# Reading a nanobody interface on crystal protein ET79

The target is crystal protein ET79 from Bacteroidota, and the sequence used here may be just one domain of it. The site combines strand residues with neighbouring loops and the C-terminal tail. The binder is a 123-residue nanobody that meets this surface through its CDR2 and CDR3 loops.

Target sequence: MARSVKMTVNNNTGKVLKLRPQEPVHGKFTSGPPATIEASGSWTCTTRTGGSYGPEGTVTYETDGGNTTVEFYYNHPVGSGASSYRVSANPSDSMGYEIKGSFKGHDQNITFELYPIS

Starting nanobody sequence: QVQLVESGGGLVQAGGSLRLSCAASGRTSSILLMGWFRQAPGKERESVAAIFVKRGRAHYADSVKGRFTISRDNSKNTVYLQMNSLKPEDTAVYYCAANLGLSLFSPEQYDYWGQGTQVTVSS

Computed backbone of the complex, before any changes:
Amino acid sequence: MARSVKMTVNNNTGKVLKLRPQEPVHGKFTSGPPATIEASGSWTCTTRTGGSYGPEGTVTYETDGGNTTVEFYYNHPVGSGASSYRVSANPSDSMGYEIKGSFKGHDQNITFELYPIS
Amino acid sequence: QVQLVESGGGLVQAGGSLRLSCAASGRTSSILLMGWFRQAPGKERESVAAIFVKRGRAHYADSVKGRFTISRDNSKNTVYLQMNSLKPEDTAVYYCAANLGLSLFSPEQYDYWGQGTQVTVSS
Repeated sequence: MARSVKMTVNNNTGKVLKLRPQEPVHGKFTSGPPATIEASGSWTCTTRTGGSYGPEGTVTYETDGGNTTVEFYYNHPVGSGASSYRVSANPSDSMGYEIKGSFKGHDQNITFELYPIS
Repeated sequence: QVQLVESGGGLVQAGGSLRLSCAASGRTSSILLMGWFRQAPGKERESVAAIFVKRGRAHYADSVKGRFTISRDNSKNTVYLQMNSLKPEDTAVYYCAANLGLSLFSPEQYDYWGQGTQVTVSS
């Protein structure tokens, strides 16, 4: 059955995030990641028409002239498998984060919050 | 591998102040984030405040902003929670916690916990 994940980034770091373009591993973007995120930005990934796999992928942004990246991983499988979400920065101590959402149901709404370290 | 010991709890009248302390010992060099959480009877444990140990940036729950201040003494591996303008709804067991990662507010992401210290705010 169809699955969707709307993902919102709330960026409290004070830095502009610039997209590294990337296609999902599974599914398709029905609303693509914005080229930049200043305060907030969002994207939606859904099951492809006729597809057997739920939305999965990584959306990566960069800042600090390319010296810092933040990676948003999502996986919302079809069937009974649990959804999972991660935030990974490189360097790893570049920003704090939080992940919010119900993590249940066919159509999920997930918020990634980013926070300054200093 | 890390031990956390809270102190400074007690009974205080509404409008009053308390200062909690959390001393960290053991292998503390890997700690990236320290936080205070609280749990009232019948409620889930909730984040109160968090501080990044290297650069000292603090973050707060909305319910305590402007009243509570988290701070850190770099030389003593000690974190403090200054609680001002206390209200009866602040009554809870307060826990210090240490996180080897950078997820700020989720208790399940914190790796080490203190024993808790009771704060009771009477009206």

Residues are numbered sequentially along each chain, without an antibody numbering scheme. All structures and rankings here come from computational predictions of the complex, and none from experiment.

At the start, the binder's CDR2 rests on target Gly96 and the stretch from Tyr115 to Ser118, while CDR3 hydrogen-bonds along target Tyr97 and Glu98. Each step makes one or more substitutions in the binder and is compared with the parent sequence, the best design up to that point.

## Step 1

What happens when p.Phe52Leu, p.Arg57Glu and p.Leu104Phe are made together? In CDR2, Phe52 lies against target Gly96 and Ile117, and Arg57 runs along target Pro116, Ile117 and Ser118. In CDR3, Leu104 touches target Gly96 and Tyr115, and its backbone hydrogen-bonds to target Tyr97 and Glu98.

The variant ranks far lower than the parent sequence and is dropped. The prediction finds no reliable placement for it, so there are no new contacts to read. With a ring removed, a charge reversed and a ring added all at once, no single substitution can be blamed.

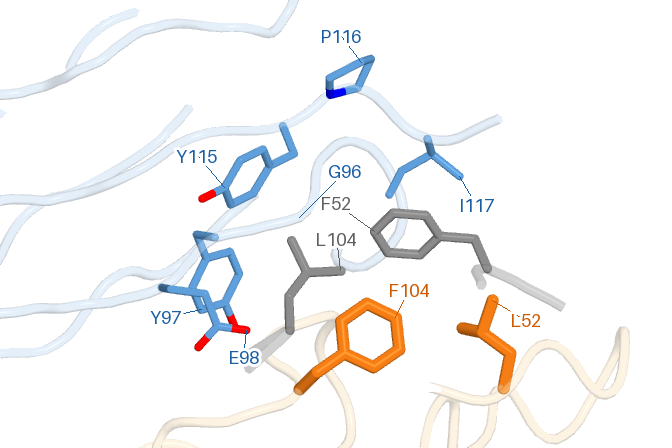
Binder substitutions p.Leu104Phe and p.Phe52Leu near target Gly96 to Glu98 and Tyr115 to Ile117, with old side chains in gray, new ones in orange and target residues in blue. Each close-up shows one of several predicted models, with close polar atoms joined by dashes; a bond that most other predictions lack is treated as absent in the text.

## Step 2

How does p.Phe52Ile fare alone? The ring of Phe52 covers target Gly96 and Ile117.

This design also ranks far lower, and Phe52 stays. No dependable complex emerges. Glycine has no side chain and leaves a flat patch that an aromatic ring can cover well, so the likely problem is that branched isoleucine has the wrong shape, hydrophobic though it is.

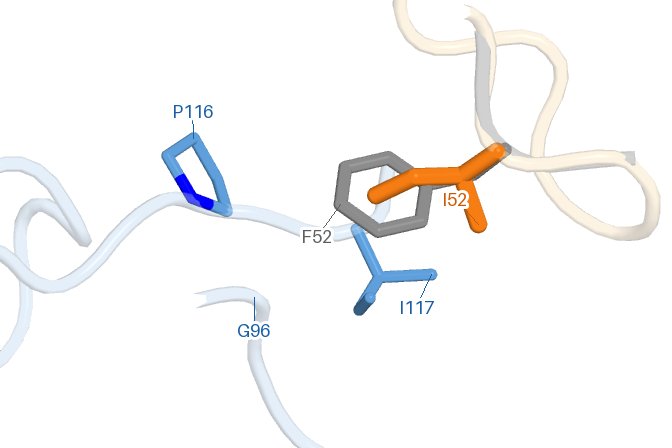
The p.Phe52Ile variant laid onto the earlier design's pose, beside target Gly96, Pro116 and Ile117.

## Step 3

What does p.Leu104Phe do by itself? Leu104 sits against target Gly96 and Tyr115, and its backbone pairs with that of target Tyr97.

The ranking falls far below that of the parent sequence, and the substitution is discarded. The binding pose becomes uncertain. A rigid, larger ring may crowd this spot and push the paired backbones apart. This substitution could account for step 1, though that does not clear its two companions.

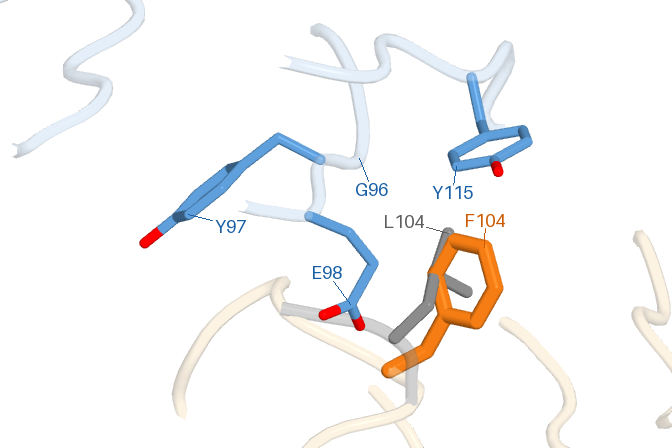
Binder p.Leu104Phe with target Gly96, Tyr97, Glu98 and Tyr115.

## Step 4

What follows from p.Ser106Tyr in CDR3? Ser106 hydrogen-bonds to target Glu98 through both its backbone and its side chain.

Tyrosine ranks far lower, so serine is kept. The model cannot settle on a docking arrangement. Both residues carry a hydroxyl, but serine holds it close to the backbone, where the two groups can share one carboxylate. Tyrosine probably puts its hydroxyl out of reach while adding considerable bulk.

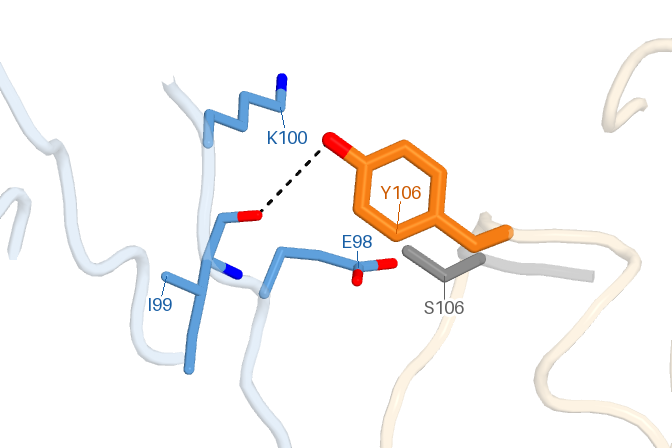
Binder p.Ser106Tyr with target Glu98, Ile99 and Lys100.

## Step 5

How does the design respond to p.Arg57Gln? Arg57 lies along target Pro116, Ile117 and Ser118, and hydrogen-bonds to the backbone of Ser118.

It ranks lower, and the parent sequence stands. Gln57 still touches target Ile117 and Ser118, but the Pro116 contact and the hydrogen bond are gone. Glutamine is shorter and uncharged, so it plausibly covers less of the tail and offers less attraction to the negatively charged end of the chain.

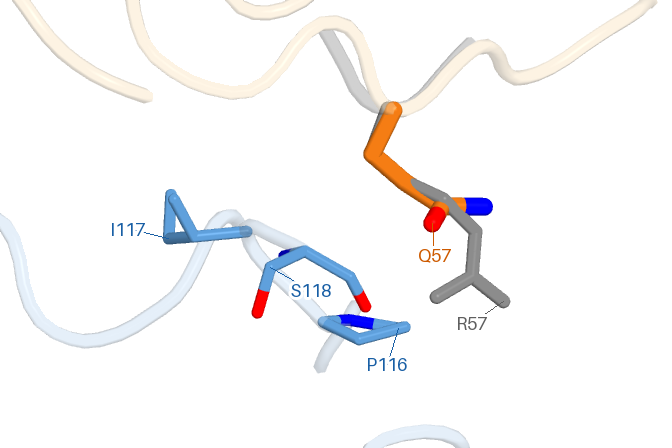
Binder p.Arg57Gln beside target Pro116, Ile117 and Ser118.

## Step 6

What is the effect of adding a hydroxyl through p.Phe105Tyr? Phe105, in CDR3, presses against target Glu98 and Tyr115, and its backbone hydrogen-bonds to Glu98.

The result is a far lower rank, and Phe105 remains. No trustworthy pose is available to show why. The tip of the ring may have no room for another atom, or the hydroxyl may be buried without a partner.

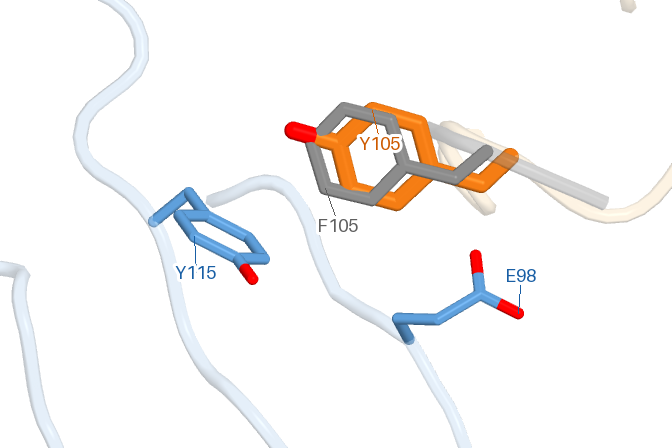
Binder p.Phe105Tyr with target Glu98 and Tyr115.

## Step 7

Where does p.Leu102Tyr leave the design? Leu102, in CDR3, touches target Asp93 and Tyr97 and shares a backbone hydrogen bond with Tyr97.

The variant ranks lower and is set aside. Tyr102 keeps all of those interactions and also reaches target Ser92 and Ile117, so the contacts do not explain the decline. Touching more of the target is no guarantee of a better fit.

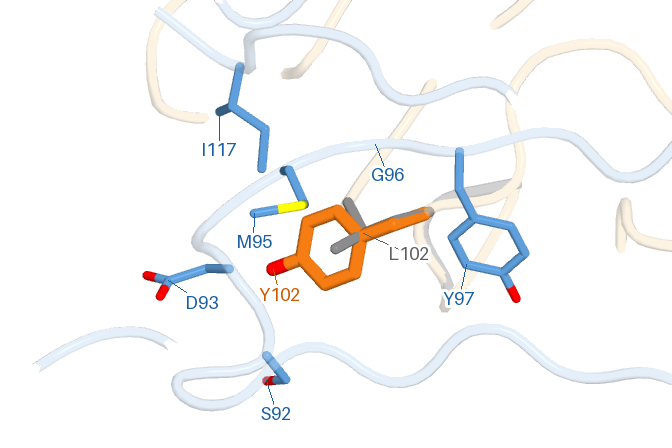
Binder p.Leu102Tyr among target Ser92, Asp93, Met95, Gly96, Tyr97 and Ile117.

## Step 8

What comes of combining p.Leu102Ile, p.Ser103Asp and p.Phe105Val in CDR3? Leu102 contacts target Asp93 and Tyr97, Ser103 touches target Tyr97 and hydrogen-bonds to Glu98, and Phe105 lies against target Glu98 and Tyr115.

Together they rank far lower, and none is kept. The predicted complex is too uncertain to interpret. Aspartate might be repelled by target Glu98, valine might leave a gap, and isoleucine's branching might disturb the loop, but this step cannot separate the possibilities.

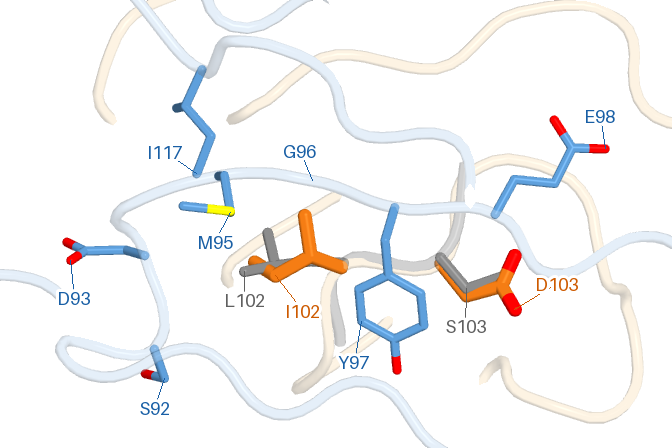
Binder p.Leu102Ile and p.Ser103Asp near target Ser92, Asp93, Met95 to Glu98 and Ile117.

## Step 9

How do p.Ser103Phe and p.Gln109Arg perform as a pair? Ser103 touches target Tyr97 and hydrogen-bonds to Glu98, whereas Gln109, further along CDR3, has no consistent contact with the target.

The pair ranks higher, and both substitutions enter the parent sequence. Phe103 spreads over target Val87, Tyr97 and Ile99, while Arg109 only grazes target Tyr85 and Ile99. The serine's hydrogen bond disappears, as do the binder's Leu102 contact with Asp93 and its Leu104 backbone bond to Glu98. Covering a hydrophobic patch may outweigh these losses, although this step alone cannot divide the credit.

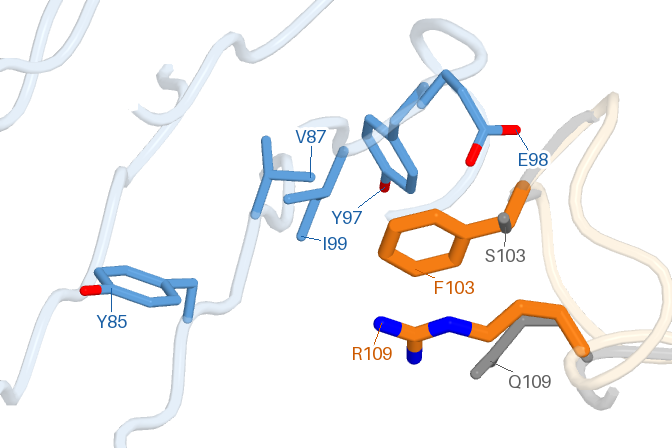
Binder p.Ser103Phe and p.Gln109Arg with target Tyr85, Val87, Tyr97, Glu98 and Ile99.

## Step 10

What does p.Arg57Lys change? Arg57 still follows target Pro116, Ile117 and Ser118, with its hydrogen bond to the Ser118 backbone.

The two designs rank about level, so the parent sequence keeps arginine. Lys57 touches the same three residues without the hydrogen bond. Set beside the glutamine of step 5, this suggests that length, positive charge or both matter more than that particular bond.

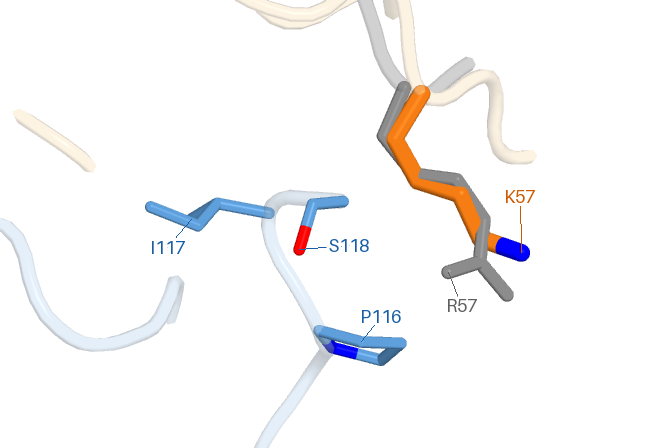
Binder p.Arg57Lys beside target Pro116, Ile117 and Ser118.

## Step 11

What happens with p.Phe52Trp and p.Leu104Ile together? Phe52 covers target Gly96 and Ile117. Leu104 now touches target Gly96, Tyr97 and Tyr115, and keeps its backbone bond to Tyr97.

This combination ranks far lower and is not carried forward. It yields no credible pose. Isoleucine branches right next to the backbone and could upset the pairing with the target strand, but tryptophan is added in the same step, so the cause remains open.

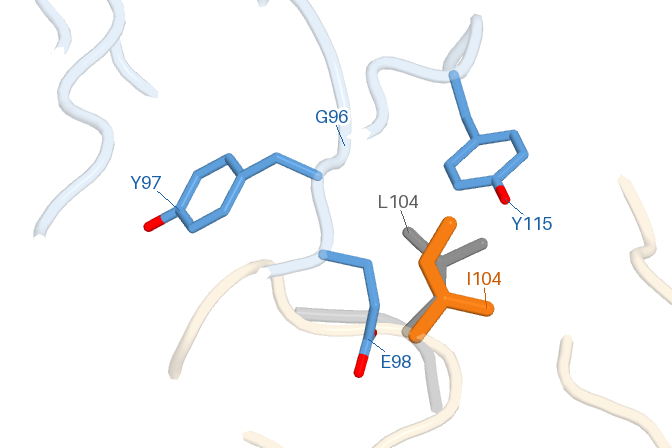
Binder p.Leu104Ile with target Gly96, Tyr97, Glu98 and Tyr115.

## Step 12

What does p.Leu32Lys do in CDR1? Leu32 makes no lasting contact with the target.

Lysine ranks higher and becomes part of the parent sequence. Lys32 forms a salt bridge with target Asp93. Its long, flexible side chain can bring a positive charge to this acidic loop, which probably adds an attraction at the rim without disturbing the centre of the interface.

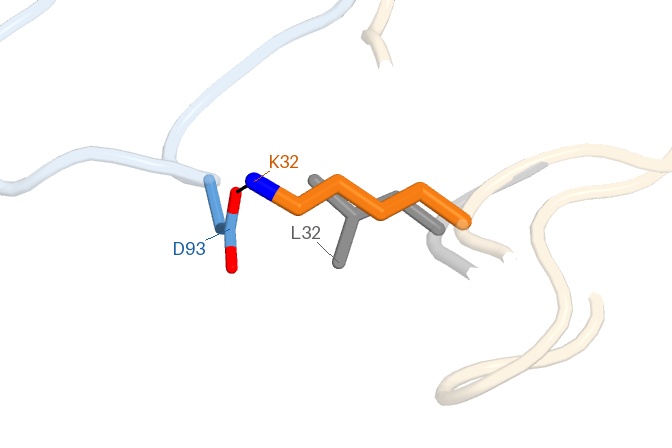
Binder p.Leu32Lys with target Asp93.

## Step 13

How does p.Phe103Ser fare with Lys32 and Arg109 in place? Phe103 currently contacts target Val87, Tyr97, Glu98 and Ile99.

Returning to serine ranks lower, so Phe103 is retained. Ser103 touches target Tyr97 and regains the hydrogen bond to Glu98, but leaves Val87 and Ile99 uncovered. Because only this position changes, the step supports a contribution from the ring itself, most likely through hydrophobic packing.

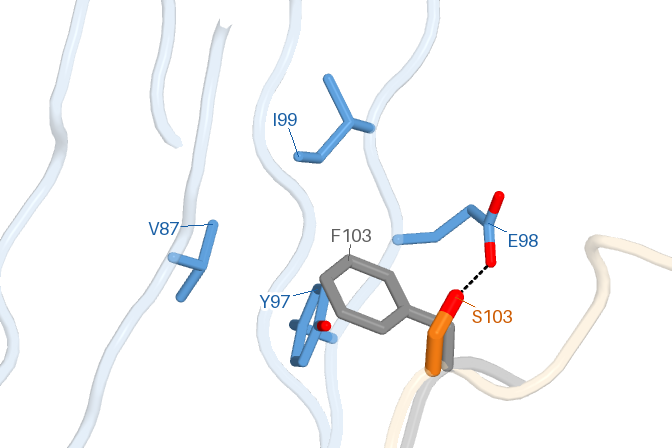
Binder p.Phe103Ser with target Val87, Tyr97, Glu98 and Ile99.

## Step 14

What results from p.Leu100Lys, p.Leu102Met and p.Asp111Gln, all in CDR3? Leu102 touches target Asp93 and Tyr97 in the current model and keeps its backbone bond to Tyr97. Neither Leu100 nor Asp111 contacts the target consistently.

The trio ranks higher, and all three join the parent sequence. Met102 makes the same contacts as leucine, and the binder's Lys100 and Gln111 make no steady ones. Target Asp93 changes partners, forming its salt bridge with Lys54 of CDR2 instead of Lys32. The contacts offer no clear explanation for the gain. Methionine's flexibility or a more positive binder facing acidic residues could contribute, but no substitution is tested alone.

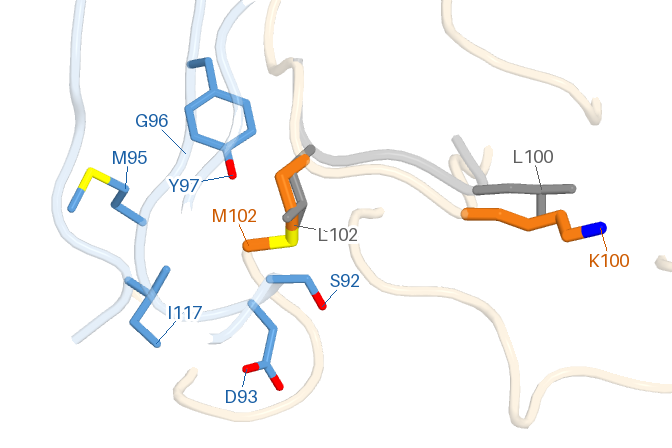
Binder p.Leu102Met and p.Leu100Lys, shown with target Ser92, Asp93, Met95, Gly96, Tyr97 and Ile117.

## Step 15

What does p.Phe52Trp do on its own? Phe52 continues to rest on target Gly96 and Ile117.

The ranking is essentially unchanged, and the parent sequence keeps phenylalanine. Trp52 holds both contacts and adds a hydrogen bond to the backbone of target Pro116. Meanwhile the binder loses the Lys54 salt bridge to Asp93 and a backbone bond between Arg57 and target Ile117, so gains and losses may cancel. Tolerance of tryptophan points toward p.Leu104Ile as the trouble in step 11, although the parent sequence has changed since then.

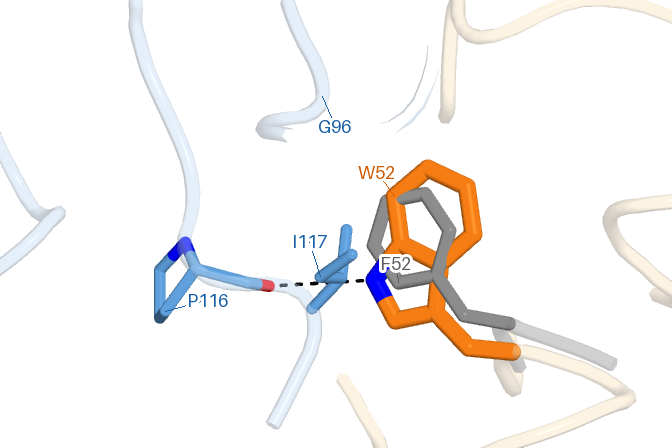
Binder p.Phe52Trp with target Gly96, Pro116 and Ile117.

## The overall best design

The design from step 14 ranks far higher than the starting nanobody, and its interface is predicted with confidence. It carries p.Leu32Lys, p.Leu100Lys, p.Leu102Met, p.Ser103Phe, p.Gln109Arg and p.Asp111Gln.

Final nanobody sequence: QVQLVESGGGLVQAGGSLRLSCAASGRTSSIKLMGWFRQAPGKERESVAAIFVKRGRAHYADSVKGRFTISRDNSKNTVYLQMNSLKPEDTAVYYCAANKGMFLFSPERYQYWGQGTQVTVSS

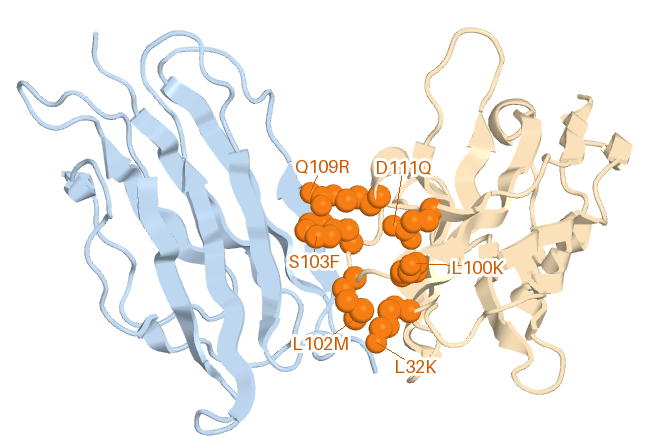
The whole final complex, with the target in pale blue, the binder in pale orange and side chains that differ from the start as orange spheres.

## What this target wants from a binder

The predictions favor a CDR3 whose backbone pairs with target Tyr97 through binder positions 102 and 104, and bonds to target Glu98 through positions 105 and 106. They prefer Leu104, Phe105 and the small hydroxyl of Ser106 as they are. Position 102 suits a flexible nonpolar residue such as leucine or methionine, and position 103 suits an aromatic ring over target Val87, Tyr97 and Ile99.

In CDR2, they favor phenylalanine or tryptophan at 52 over target Gly96 and Ile117, and a long, positive side chain at 57 along the target's tail. Binder Arg55 and His59 also contact that tail but are never varied. A lysine within reach of target Asp93 appears useful, with the salt bridge coming from position 32 or 54 depending on the design.

The predictions disfavor isoleucine at 52, glutamine at 57, a return to serine at 103, phenylalanine at 104 and tyrosine at 102, 105 or 106. Isoleucine at 104 and acidic residues at 57 or 103 are suspect, though they appear only alongside other substitutions.